# Substitutions in a nanobody designed against ribonuclease VapC

The target, ribonuclease VapC: MILVDTSIWIDHLRRGDRQLATLLEAGEVVCHPFVIGELACGRLARRRVILELLHALPRTGQAEHDEILMFIEERRLDGGGIGLIDAHILWAAVTQSHELWTRDARLRRIASRLGVAFGKG

The starting nanobody, numbered sequentially along the chain: QVQLQESGGGLVQPGGSLRLSCAASGFTLSDYSMSWVRQAPGEGREWVSTIIRTRGTTYYADSVKGRFTIARDNVKNTLYLLMDSLKSDDTAVYYCARVDWLQMTYDYWGQGTQVTVSS

Modelled complex:
Amino acid sequence: MILVDTSIWIDHLRRGDRQLATLLEAGEVVCHPFVIGELACGRLARRRVILELLHALPRTGQAEHDEILMFIEERRLDGGGIGLIDAHILWAAVTQSHELWTRDARLRRIASRLGVAFGKG
Amino acid sequence: QVQLQESGGGLVQPGGSLRLSCAASGFTLSDYSMSWVRQAPGEGREWVSTIIRTRGTTYYADSVKGRFTIARDNVKNTLYLLMDSLKSDDTAVYYCARVDWLQMTYDYWGQGTQVTVSS
């Protein structure tokens, strides 16, 4: 499935993204719990309905803390300019066979190296 | 003209069952993701369940998992909510709504049907 990161969701909520809408209608989108959390920390117009619709999507599994630390070391994610939430998103994409869609250039480069990058953002 | 009409609500005892119907006209139901949303007296709206357009994948709020089933009948162009093991907390007006994933909203709503679970 397609794991959509916070950057893509923000653009969609601001302007609409026809590609994302098509994937949503096809049932091909999955959400990471931390992406929902990041969106919930922001200022959302129509907050109630947007969070309701995000809850209607399938969710990825979430790594335990020690699993993420091991994943960072094994996949050499240190020093790549990504944060802890990005590592969790990458872990879900790799271990649960999702393609990661992001507009963050650093995260996209790492996703490509790990073989999980979706399309061009 | 898009219309959604709910029916099948009523008074039921705790532990009972109901089947809600949502007749759609003006569009093909299977071309859209559809949701059930409920509103209890004095409360905000609560999402209940969604059926995704393609393949008909279904999702449920934690409060209704294992008790409620969303389904559609493409021949009758009708959405259903099968409710089992009803509790007093399920008392609400139930709406069907059509999902607009581009605008991230519900673009059409039914008028609602009342479900009352009396102790």

Binding was never measured, and all structures and outcomes described here were computational predictions.

## Isoleucine in place of Trp101, serine in place of Met104

These CDR3 residues both formed backbone hydrogen bonds with the target. Trp101 lay against target Leu24, Glu25, Leu53 and Leu57, and Met104 against target Trp9, His12, Leu13 and Leu53. The double mutant ranked far worse than the starting design, which remained the baseline. It could not be placed reliably on VapC, probably because too much hydrophobic contact was removed, although neither substitution could be blamed individually.

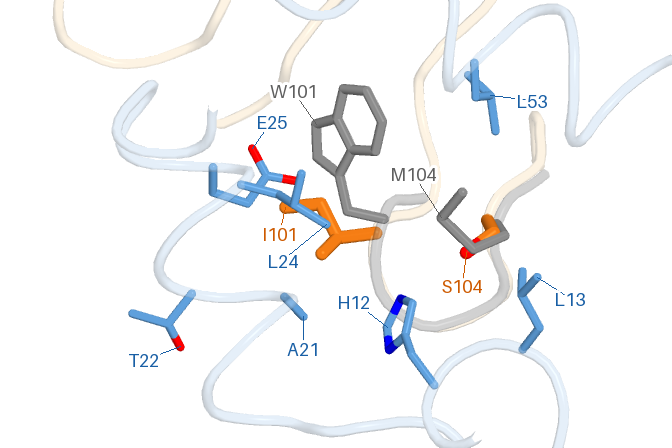
Isoleucine and serine (orange) in place of Trp101 and Met104 (gray), overlaid on the earlier pose near target His12, Leu24 and Leu53 (blue). Dashes in these pictures mark polar contacts in a single prediction; the text goes by what most predictions agree on, which may be fewer bonds.

## Tyrosine in place of Ile52

Ile52, in CDR2, only grazed the target stretch from Leu24 to Gly27. Tyrosine was predicted to be beneficial and entered the baseline. It rested on target Gly27 and hydrogen-bonded to the backbone of target Ala56, while binder Arg53 gained a backbone bond to target Glu25. The ring probably filled space that isoleucine had left open.

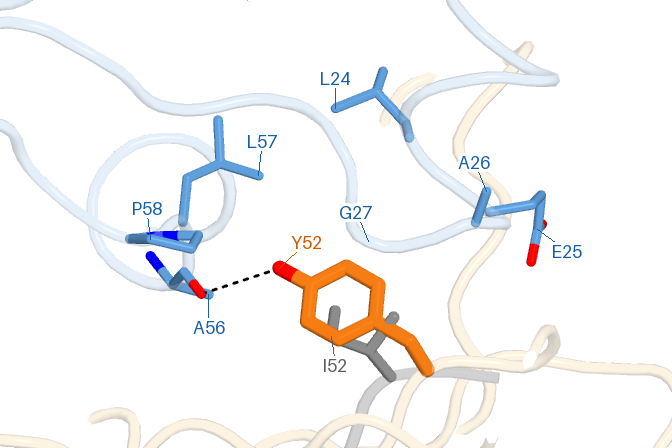
Tyrosine in place of Ile52, near target Gly27 and Ala56.

## Valine in place of Thr54

Thr54, in CDR2, touched target Ala26 and shared a backbone-to-backbone hydrogen bond with target Glu25. Valine was predicted to be neutral and was not adopted. It preserved both interactions and also leaned on that glutamate, suggesting that the threonine hydroxyl was dispensable.

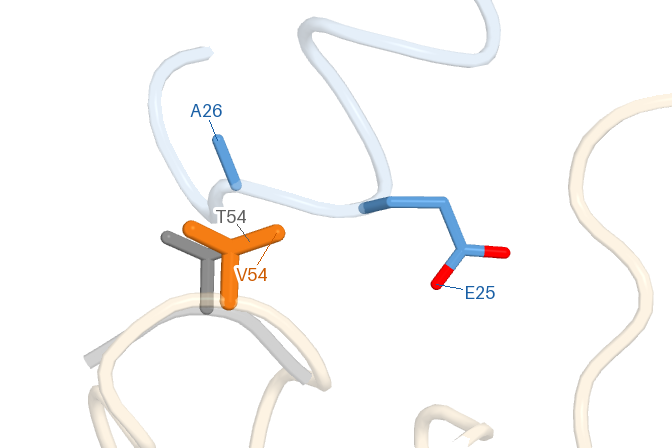
Valine in place of Thr54, beside target Glu25 and Ala26.

## Phenylalanine in place of Tyr52

Binder Tyr52 contacted target Gly27 and bonded to the backbone of target Ala56. Removing its hydroxyl was predicted to be harmless, and the baseline kept tyrosine. Phenylalanine lost the hydrogen bond but met target Leu24, Gly27 and Leu57, so the ring appeared to be the useful feature.

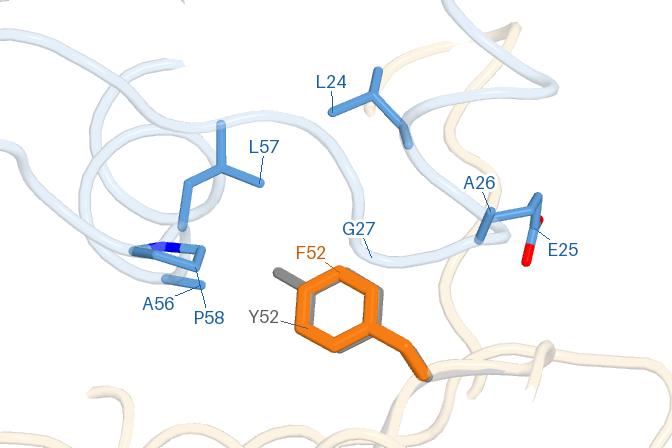
Phenylalanine in place of Tyr52, near target Leu24, Gly27 and Leu57.

## Histidine in place of Ser33

Ser33, in CDR1, hydrogen-bonded to target Glu25. The histidine mutant ranked worse and was discarded. Histidine bonded to the backbone of target Leu24 and Glu25, but binder Tyr52 and Arg53 lost their bonds to the target backbone. The larger side chain may have displaced the neighbouring CDR2.

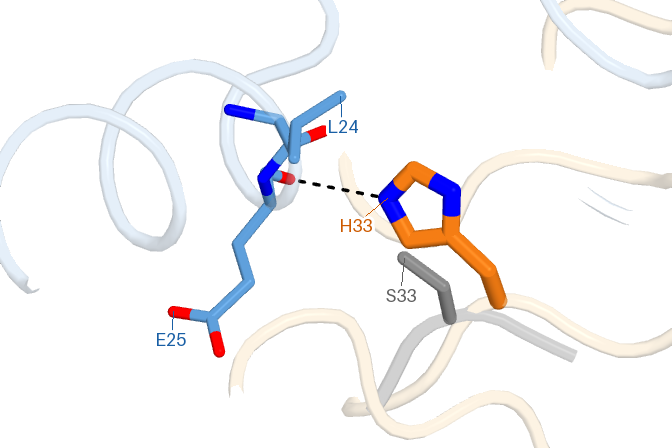
Histidine in place of Ser33, beside target Leu24 and Glu25.

## Phenylalanine in place of Tyr52, histidine in place of Tyr59

Within CDR2, Tyr52 engaged target Gly27 and Ala56, while Tyr59 rested on target Pro58. Together the substitutions were predicted to be helpful, and both were carried forward. Phe52 contacted target Gly27, Leu57 and Pro58, and His59 lay along target Ala56 to Pro58, hydrogen-bonding to the backbone there. Since phenylalanine alone had been neutral, the gain probably came from histidine or from the pairing, perhaps because a smaller residue at binder position 59 allowed a closer fit.

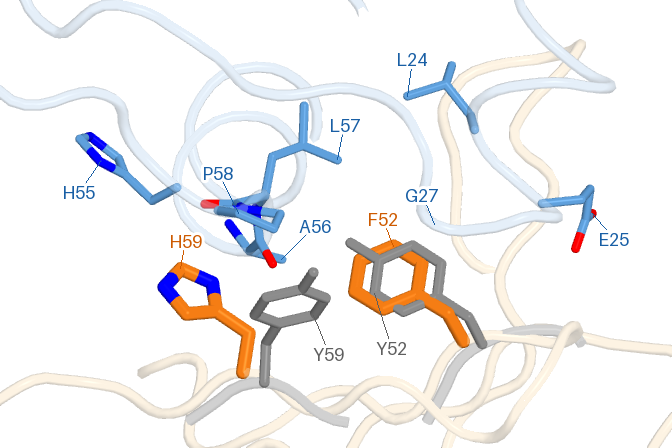
Phenylalanine and histidine in place of Tyr52 and Tyr59, near target Gly27, Ala56, Leu57 and Pro58.

## Tyrosine in place of Trp101

Trp101 spanned target Leu24, Glu25, Leu53 and Leu57, with its backbone bonded to target His12. The tyrosine mutant ranked better and became the baseline. Tyrosine retained only the interactions with target His12, Leu24 and Glu25, and some contacts elsewhere also disappeared, so the contacts did not explain the improvement.

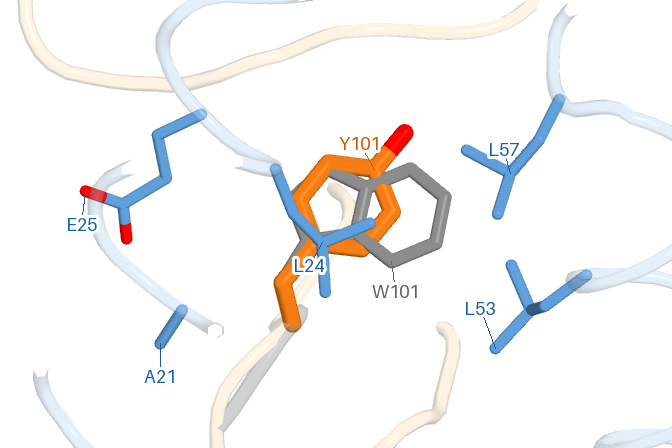
Tyrosine in place of Trp101, near target Leu24, Glu25, Leu53 and Leu57.

## Isoleucine in place of Leu102

Leu102, in CDR3, sat against target Gly16, Arg18 and Ala21. Its isomer was predicted to be neutral, leaving the baseline unchanged. Isoleucine gave up only the glycine contact, and its similar size and hydrophobicity probably sufficed.

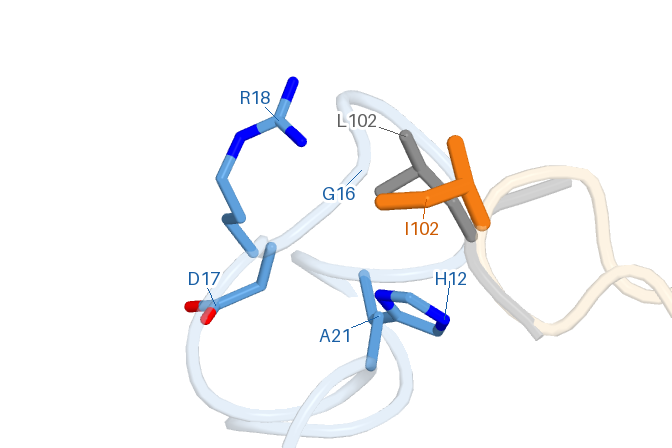
Isoleucine in place of Leu102, near target Gly16, Arg18 and Ala21.

## Asparagine in place of Tyr101

Tyr101 touched target Leu24 and Glu25 and bonded through its backbone to target His12. Asparagine was predicted to be deleterious, and tyrosine stayed. The contact partners were the same and offered no explanation, although a small polar amide might cover the target leucine less well than a ring.

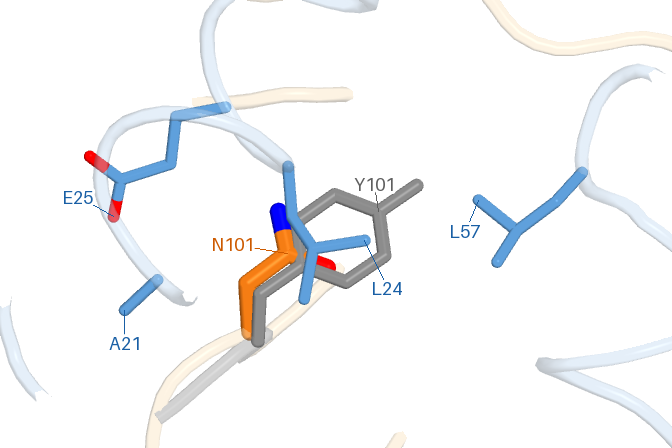
Asparagine in place of Tyr101, beside target Leu24 and Glu25.

## Isoleucine in place of Val99, phenylalanine in place of Tyr101

In CDR3, Val99 scarcely reached target Leu53, while Tyr101 lay on target Leu24 and Glu25. This mutant ranked worse and was set aside. Ile99 now pressed on target Leu53, and Phe101 added target Leu57 to the contacts tyrosine had made. Crowding at position 99 or loss of the hydroxyl might have outweighed the extra hydrophobic contact, but the two could not be separated.

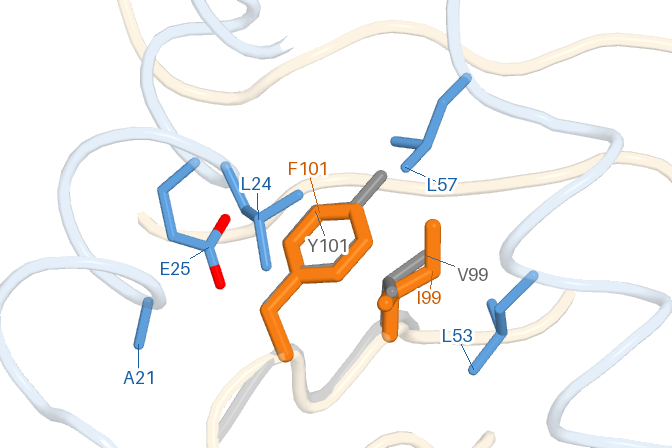
Isoleucine and phenylalanine in place of Val99 and Tyr101, near target Leu24, Leu53 and Leu57.

## Alanine in place of Tyr101, arginine in place of Tyr106

Of these CDR3 rings, Tyr101 covered target Leu24 and Glu25, and Tyr106 covered target Leu53. Replacing both was predicted to be harmful, and neither substitution was kept. Ala101 touched target Ala21 and Leu24. Arg106 kept the leucine contact and formed a salt bridge with target Glu52, but binder Arg45 lost its own bridge to that residue. The mutant thus seemed to sacrifice two rings while merely exchanging one ion pair for another.

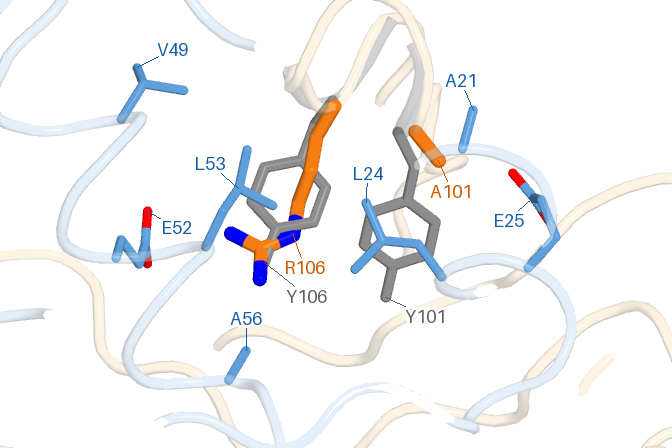
Alanine and arginine in place of Tyr101 and Tyr106, near target Ala21, Leu24, Glu52 and Leu53.

## Leucine in place of Thr57

Binder Thr57, in CDR2, only brushed target Ala26 and Gly27. Leucine was predicted to be harmless but was not retained. Its contact was equally marginal, suggesting that this position lay at the rim of the interface.

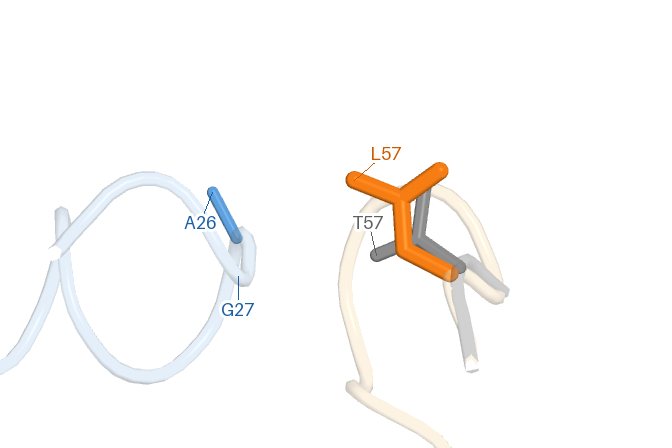
Leucine in place of Thr57, near target Ala26 and Gly27.

## Isoleucine in place of His59

Binder His59 lay against target Leu57 and Pro58 and hydrogen-bonded to the backbone of the former. The isoleucine mutant ranked about level with the baseline, which kept histidine. Isoleucine touched both residues without the hydrogen bond, implying that fit mattered more here than polarity.

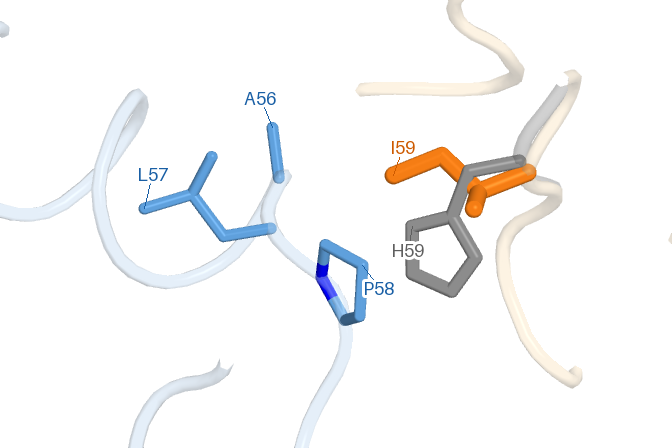
Isoleucine in place of His59, beside target Leu57 and Pro58.

## Arginine in place of Phe52

Binder Phe52 rested on target Gly27 and Leu57. Arginine was predicted to be strongly deleterious and was rejected. It bonded to the backbone of target Leu24 and touched target Glu25 and Gly27, but lost target Leu57. The new bond probably could not repay the cost of putting a charge in a largely nonpolar site suited to a ring.

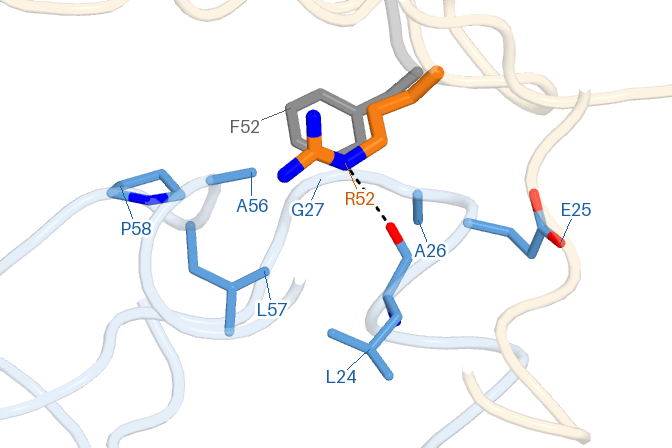
Arginine in place of Phe52, near target Leu24, Glu25, Gly27 and Leu57.

## Serine in place of Val99

Val99 made only glancing contact with target Leu53. The serine mutant ranked worse, so valine remained. Serine touched that leucine just as lightly, leaving the result unexplained by contacts; valine may instead have supported the shape of CDR3.

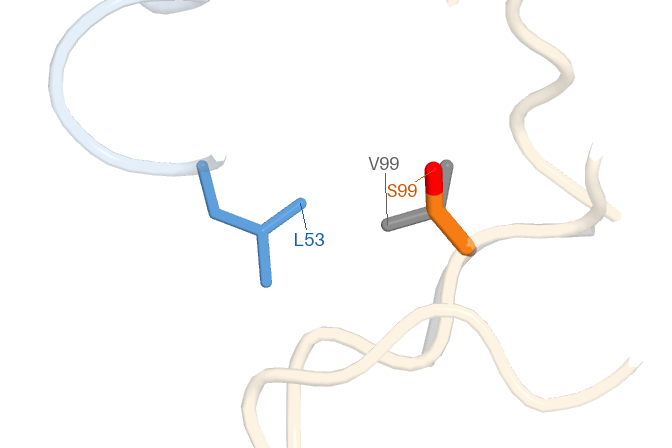
Serine in place of Val99, near target Leu53.

## Glutamine in place of Thr54, glycine in place of Tyr106

Thr54 engaged target Glu25 and Ala26 from CDR2, and Tyr106 met target Leu53 from CDR3. The combination was predicted to be harmful, and the baseline stood. Gln54 preserved the backbone bond and packing, whereas Gly106 left the leucine and only skimmed target Val49. Among other shifts, binder Asp100 approached the like-charged target Glu25. Loss of the ring and a looser CDR3 were plausible causes, although neither substitution was tested alone.

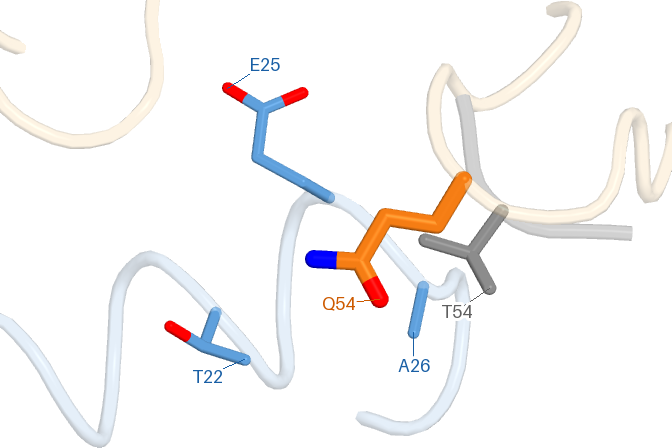
Glutamine in place of Thr54, near target Thr22, Glu25 and Ala26.

## The resulting design and what the predictions favored

The best design carried phenylalanine in place of Ile52, histidine in place of Tyr59 and tyrosine in place of Trp101. It ranked far better than the starting nanobody, and its interface was predicted with confidence.

Its sequence was: QVQLQESGGGLVQPGGSLRLSCAASGFTLSDYSMSWVRQAPGEGREWVSTIFRTRGTTHYADSVKGRFTIARDNVKNTLYLLMDSLKSDDTAVYYCARVDYLQMTYDYWGQGTQVTVSS

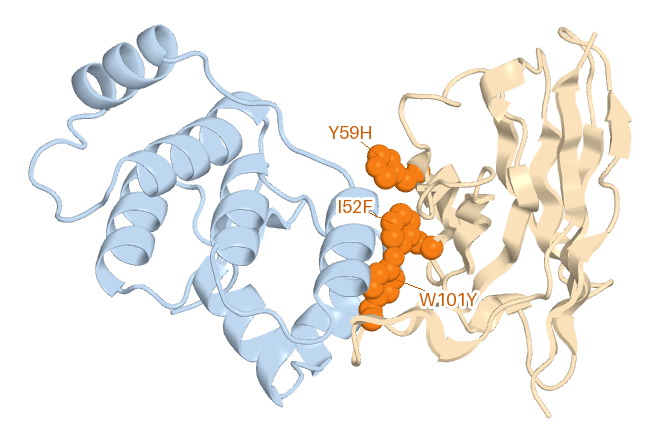
The final complex, with VapC in pale blue, the nanobody in pale orange and the substituted side chains as orange spheres.

The predictions favored an interface carried mainly by CDR2 and CDR3. In CDR3, tyrosine was the best residue tried at position 101, facing target Leu24 and Glu25, and either leucine or isoleucine served at 102. Met104, against target Trp9, His12, Leu13 and Leu53, and Tyr106, on that same Leu53, appeared worth keeping, although each was replaced only in double mutants. Valine remained preferred at 99.

In CDR2, the predictions favored an aromatic ring at position 52, against target Gly27 and Leu57, and histidine or isoleucine at 59, against target Leu57 and Pro58. Binder positions 53 and 54 held target Glu25 through backbone bonds, and binder positions 54 and 57 tolerated aliphatic replacements. Framework Arg45 and Asp62 added salt bridges to target Glu52 and Arg59, respectively, but were never varied.

The binder changes to avoid were arginine at 52, a bulky histidine at 33, small polar residues at 99 or 101, and stripping large hydrophobic side chains from CDR3. Extra hydrogen bonds or contacts did not reliably improve a design, and the predictions appeared to favor well-fitted, uncharged side chains over the target's nonpolar surface.